The target is a bacterial ABM domain-containing protein.

Target sequence: MILVTGSAIARQDSIDEVRRLSLEHVQRSRAEPGCISHAVHVDCENPLKFVFIEQWADRAALLAHFAVPASRGFARALQALVSEPTTLEVYDAARMTGL

Starting minibinder sequence: QEEEEEFEKYVRIFAVIALEALAEGELTEEEAKKLVKDFASGYGPPDREYIKKLFEEVFEKYKELKRKSQ

Predicted starting complex, target first:
């Protein structure tokens, strides 16, 4: 299972647009083959910081997600709305039984 | 300059994940080539050529890692 974390720090005048685009992106991504989960959150200590938590069945599913035109469109649109470069981290992960 | 850095970052992330998928046996070389073609199709010719060259290096690195791992 592939765990992905990402963040986007919106400019103050861009919060509503970042929220709208992020919700559209995660909702669309949930229908993609191999998407286990995709959700976006606001950092309780920084209301400008949007945190993405994703789970993909395998690397192939994540690669296909990157190739979706709408996903690339979201990434490009987000660049114009953030105050610093976005982050993306990818982990090979397994759920521990009994936790 | 920032657009070029973001493009190269995104392509590099894709390349690392593809190399690992090949190494773990999650993809065959043919499957990986198809995904690279689909990914590259979203870009114009100069960027598409950059992606193509990078993946030639990825496939060579995969073959090297495969030899080392037996």
């Amino acid at each position: 299972m592939i765990l992905v974390t990402g963040s986007a720090i919106a400019r103050q005048d861009s919060i509503d647009e970042v929220r709208r685009l992020s919700l559209e992106h995660v909702q669309r991504s949930r229908a993609e083959p191999g998407c286990i989960s995709h959700a976006v959150h606001v950092d309780c200590e920084n209301p400008l910081k949007f945190v993405f938590i994703e789970q993909w069945a395998d690397r192939a599913a994540l690669l296909a997600h990157f190739a979706v035109p709408a996903s690339r469109g979201f990434a490009r649109a987000l660049q114009a709305l953030v105050s610093e470069p976005t982050t993306l981290e990818v982990y090979d992960a397994a759920r521990m039984t009994g936790l | 300059q920032e657009e070029e850095e973001e493009f190269e970052k995104y392509v590099r992330i894709f390349a690392v994940i593809a190399l690992e998928a090949l190494a773990e046996g999650e993809l065959t070389e043919e499957e990986a080539k198809k995904l690279v073609k689909d990914f590259a199709s979203g870009y114009g010719p100069p960027d598409r050529e950059y992606i193509k060259k990078l993946f030639e290096e990825v496939f060579e690195k995969y073959k090297e890692l495969k030899r080392k791992s037996q």

All structures and binding effects described here are computed predictions, not measurements.

The first mutant, E6R/K9A/L27M/F39I, gives a large predicted loss against the starting design, and the model cannot place it reliably. Originally, binder Glu6 rests against target Gln79, Lys9 hydrogen-bonds to the backbone of Thr86, Leu27 lies on Ala60, and Phe39 covers Phe66 and Ala67. Alanine cannot make that side-chain hydrogen bond, but no mutation can be singled out.

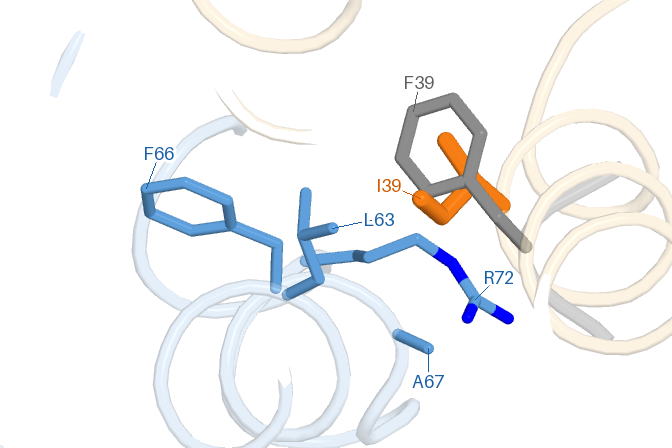
Binder mutation F39I near target Leu63, Phe66, Ala67 and Arg72, with the old side chain gray, the new one orange and target residues blue. Dashes in these pictures mark polar contacts in a single prediction; only those that persist from model to model count as bonds in the text.

With E6V/I17T/A21L/Y43R, predicted binding is greatly reduced and the pose is uncertain. Binder Ile17 had packed against target Arg59, Leu63 and Val90, and threonine offers that patch less hydrophobic surface. Arginine at binder position 43 would also bring a positive charge toward target Arg72. Either may contribute.

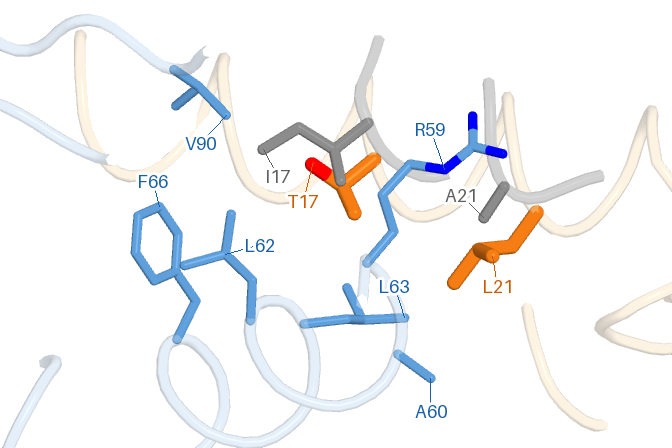
I17T and A21L near target Arg59, Leu63, Phe66 and Val90.

E20K/A21P/E26R/D38E is far less likely to bind, by the model, which finds no convincing arrangement for it. Binder Glu20 and Glu26 both form salt bridges with target Arg59 in the starting design. Reversing their charges plausibly turns attraction into repulsion, while Pro21 may distort the binder's first helix.

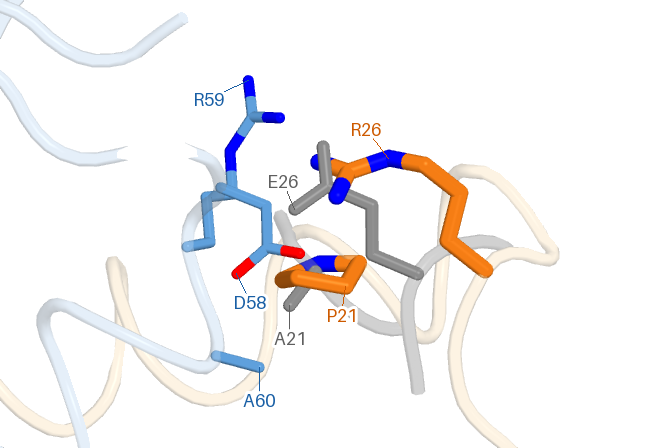
E26R and A21P, overlaid on the earlier pose, near target Asp58, Arg59 and Ala60.

E26D alone lowers predicted affinity. From its loop, binder Glu26 packs on target Arg59, pairs with its charge and hydrogen-bonds to its backbone. The shorter aspartate keeps only the salt bridge, and a new hydrogen bond from binder Glu6 to the backbone of target Thr86 does not compensate. Reach seems to matter as well as charge.

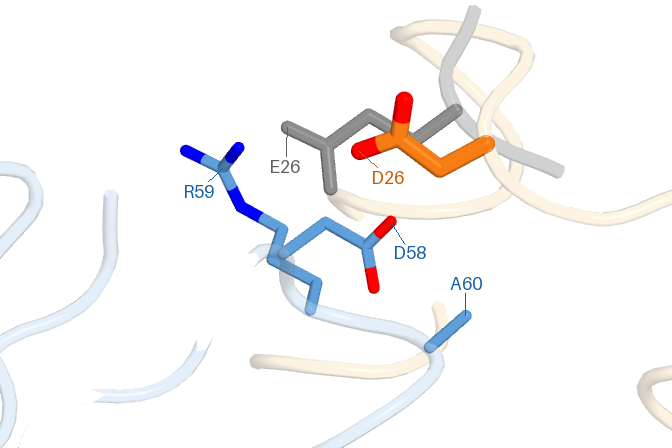
E26D beside target Asp58, Arg59 and Ala60.

K9L/F14Y/A18G/E26L is a much poorer predicted binder, without a dependable pose. Leucines cannot reproduce the polar links from binder Lys9 to target Thr86 or from Glu26 to Arg59. Binder Phe14 and Ala18 had both touched target Leu63, and their replacements add a hydroxyl and remove a methyl group there. The individual costs are unknown.

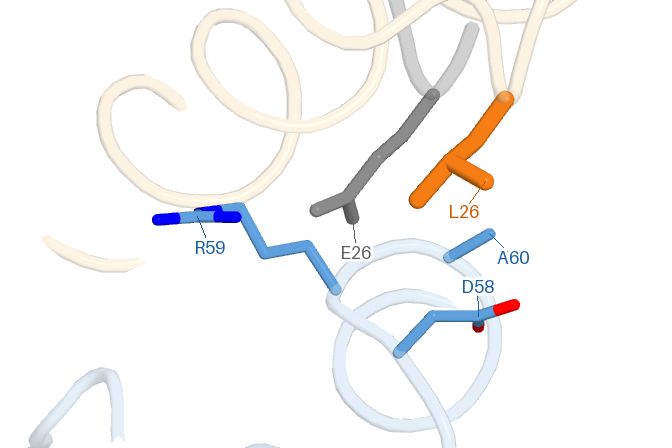
E26L, overlaid on the earlier pose, near target Asp58, Arg59 and Ala60.

F14M/F39L/G42T/P46S produces a predicted gain and replaces the start as the working design. Binder Gly42, at the end of the second helix, only grazed target Arg72; threonine packs against both Pro69 and Arg72, and neighboring binder Tyr43 gains a hydrogen bond to Arg72. Elsewhere, packing thins: binder Met14 keeps target Phe66 but loses Leu63, Leu39 keeps Ala67 but loses Phe66, and Leu35 leaves Leu63. Binder Ser46, like the proline before it, makes no lasting contact. Thr42 is a plausible source of the gain, but its effect is not isolated.

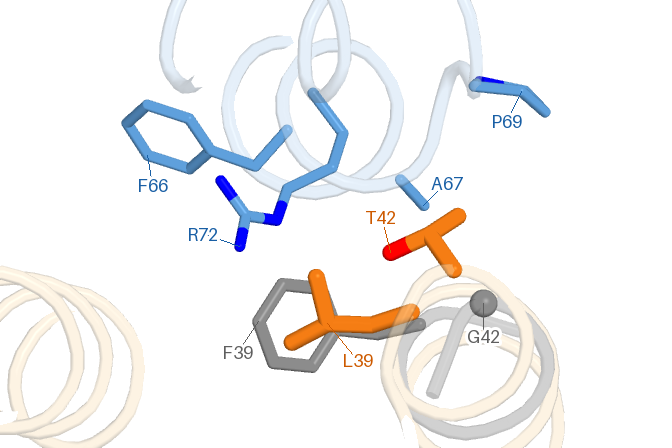
G42T and F39L near target Phe66, Ala67, Pro69 and Arg72.

Adding A18L improves predicted binding, and the mutation is carried forward. Both alanine and leucine at this site in the binder's first helix touch target Leu63, but the larger side chain probably covers it more fully. Binder Leu35 also regains its contact with Leu63, while the hydrogen bond from binder Tyr43 to target Arg72 disappears.

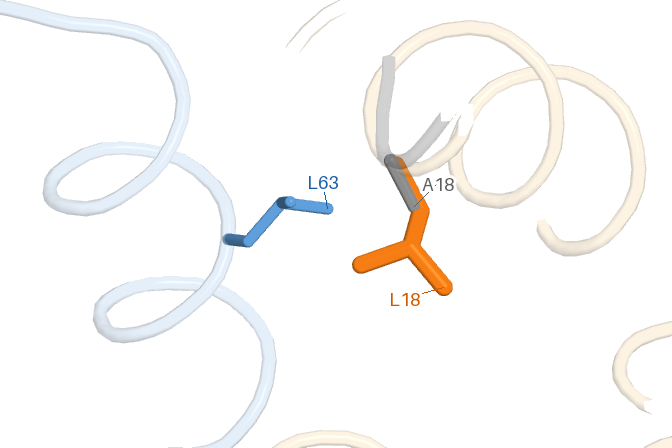
A18L against target Leu63.

Predicted affinity falls sharply with Y10M. In the working design, binder Tyr10 of the first helix packs on target Leu88 and hydrogen-bonds to both the backbone and side chain of Thr86. Methionine keeps Leu88 and reaches Phe66 but makes neither bond, and binder Glu6 also loses its bond to the Thr86 side chain. Extra hydrophobic contact apparently cannot replace this polar network.

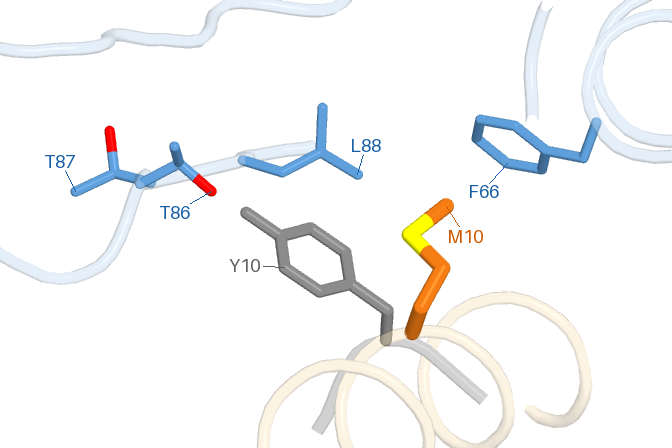
Y10M near target Phe66, Thr86, Thr87 and Leu88.

The mutant E3D/I13V/E26Q/T42D shows a large predicted loss. Binder positions 3 and 13 remain marginal contacts. Gln26 keeps the hydrogen bond to the backbone of target Arg59 and removes a like-charge approach to Asp58, but gives up the salt bridge and packing with Arg59. Binder Asp42 gains a salt bridge to target Arg72 and loses Pro69. Binder Tyr10 also loses its bonds to target Thr86, and Leu39 its recovered contact with Phe66, so the damage may be shared.

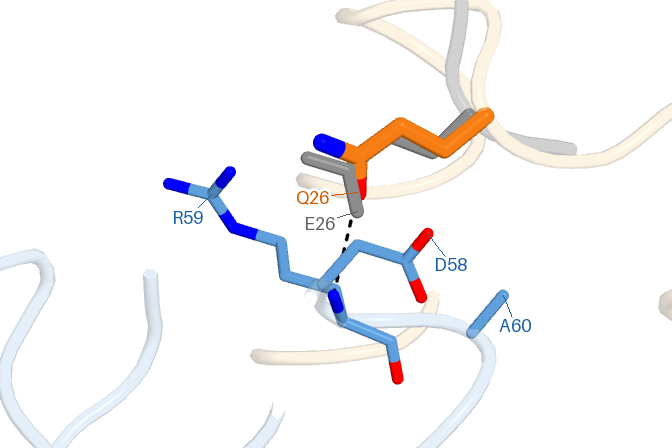
E26Q beside target Asp58, Arg59 and Ala60.

L35M makes a poorer predicted binder. Leu35, in the binder's second helix, packs on target Leu63. Methionine keeps that contact and adds Ala64, but binder Leu39 comes away from target Phe66. The longer, more flexible chain may disturb the neighboring packing.

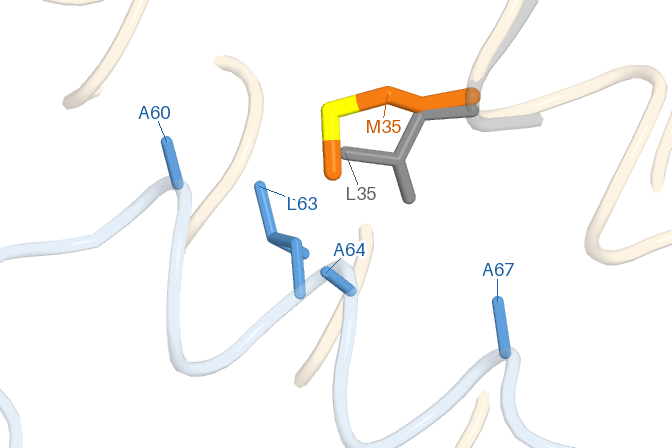
L35M near target Ala60, Leu63, Ala64 and Ala67.

Predicted binding is reduced by V36K. Neither valine nor lysine at this position in the binder's second helix steadily touches the target, and the only contact change is that binder Thr42 now reaches target Ala67. The contacts do not explain the loss.

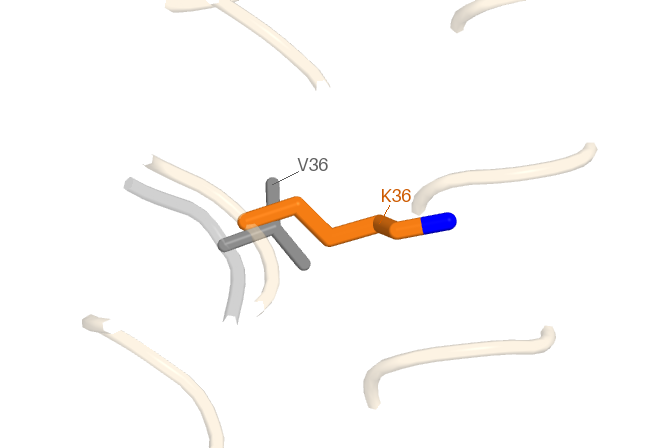
V36K, with no target residue close enough to be drawn.

For E6Y/E20A/L27K/L39F, predicted affinity falls steeply and no trustworthy pose emerges. In the working design, binder Glu6 packs on target Pro85 and hydrogen-bonds to Thr86, while Glu20 pairs with Arg59. The mutant alters both anchors and puts a charge where binder Leu27 met target Ala60. Any effect of restoring binder Phe39 is obscured.

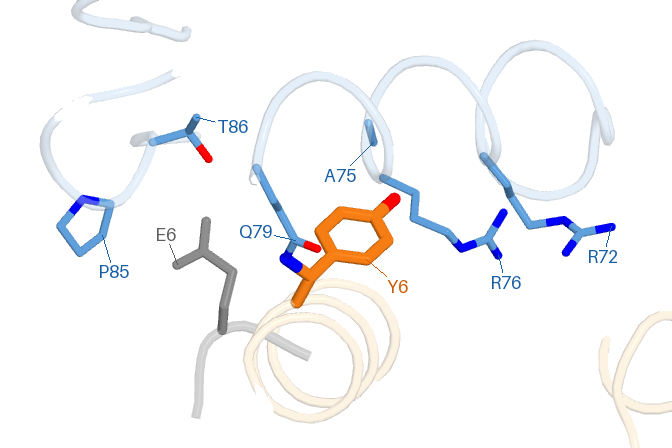
E6Y near target Arg76, Gln79, Pro85 and Thr86.

K9R/I17P/E26D/Y43F is much less likely to bind, by the model, and its placement is unresolved. Proline may break the binder's first helix just where Ile17 meets target Arg59, Leu63 and Val90. The mutant also includes E26D, which was unfavorable alone in the starting design.

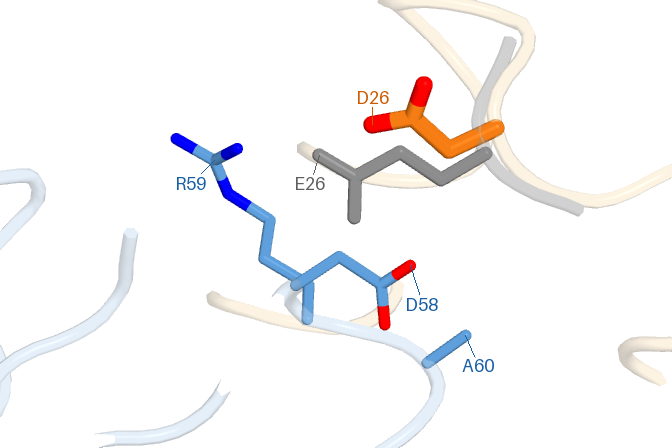
E26D, overlaid on the earlier pose, near target Asp58, Arg59 and Ala60.

On its own, Y43F gives a predicted loss. Tyrosine and phenylalanine at this binder loop position both pack against target Arg72, so the contacts offer no clear explanation. The hydroxyl did hydrogen-bond to Arg72 in an earlier design and may still help transiently.

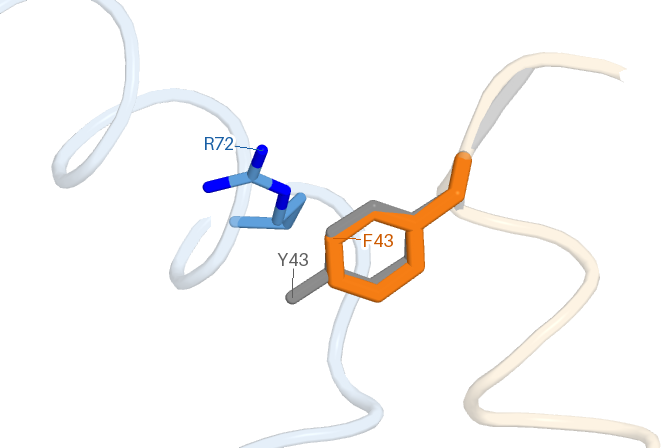
Y43F against target Arg72.

I17M/E26Y/L27W/L35A greatly reduces predicted binding and leaves the pose in doubt. The binder loses the charge of Glu26 at target Arg59, gains a bulky tryptophan where Leu27 met Ala60, and has less side chain at positions facing Leu63 once Leu35 becomes alanine. These effects cannot be separated from that of replacing binder Ile17.

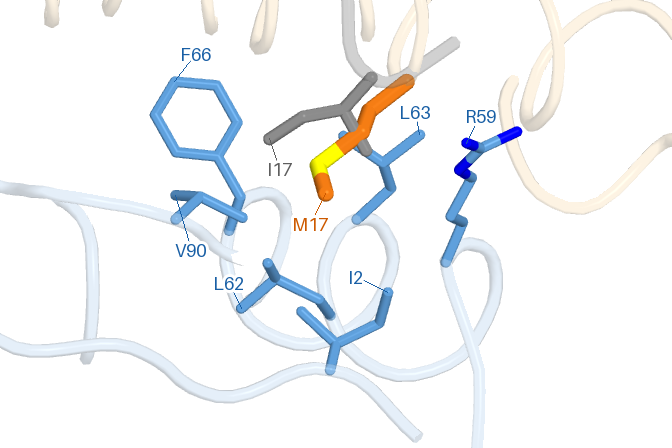
I17M near target Arg59, Leu62, Leu63, Phe66 and Val90.

With Y43D, predicted affinity falls a long way. Binder Asp43 trades ring packing on target Arg72 for a salt bridge, and Thr42 gains a hydrogen bond to the same arginine. However, Thr42 loses target Pro69, and binder Tyr10 loses its bond to the Thr86 backbone. Together with Y43F, this suggests that the site favors both the ring and the hydroxyl of tyrosine.

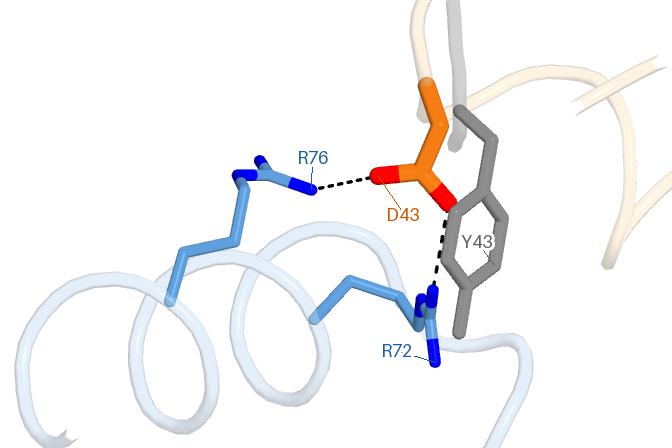
Y43D near target Arg72 and Arg76.

The best design overall is the working design, F14M/A18L/F39L/G42T/P46S relative to the start. It is a far better predicted binder than the starting design, with a confidently modelled interface.

Final sequence: QEEEEEFEKYVRIMAVILLEALAEGELTEEEAKKLVKDLASTYGPSDREYIKKLFEEVFEKYKELKRKSQ

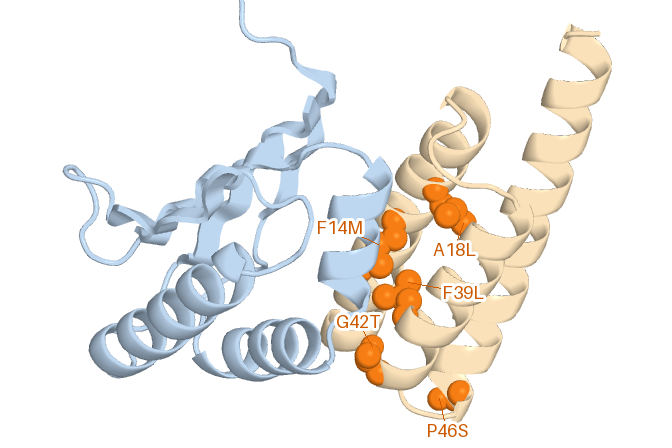
The final complex, with the target pale blue, the binder pale orange and side chains that differ from the start as orange spheres.

The predictions favor a hydrophobic center with polar anchors around it. Binder Met14, Ile17, Leu18, Leu35 and Leu39 cover the target surface formed by Leu63, Phe66, Ala67 and Val90, with leucine preferred to alanine at position 18 and to methionine at 35. Target Thr86 takes hydrogen bonds from binder Glu6, Lys9 and Tyr10, the last strongly preferred to methionine. Target Arg59 pairs with binder Glu20 and Glu26, and position 26 appears to need glutamate's length. At target Pro69 and Arg72, the model favors packing by binder Thr42 and Tyr43, although Thr42 was only introduced alongside other mutations.

The predictions argue against removing the Tyr10 hydrogen bonds, trading the Tyr43 ring for a salt bridge, or putting lysine in place of binder Val36, even though it makes no steady contact. Prolines in the binder's first helix and positive charges facing target Arg59 also look unfavorable, though that evidence comes only from combined mutants.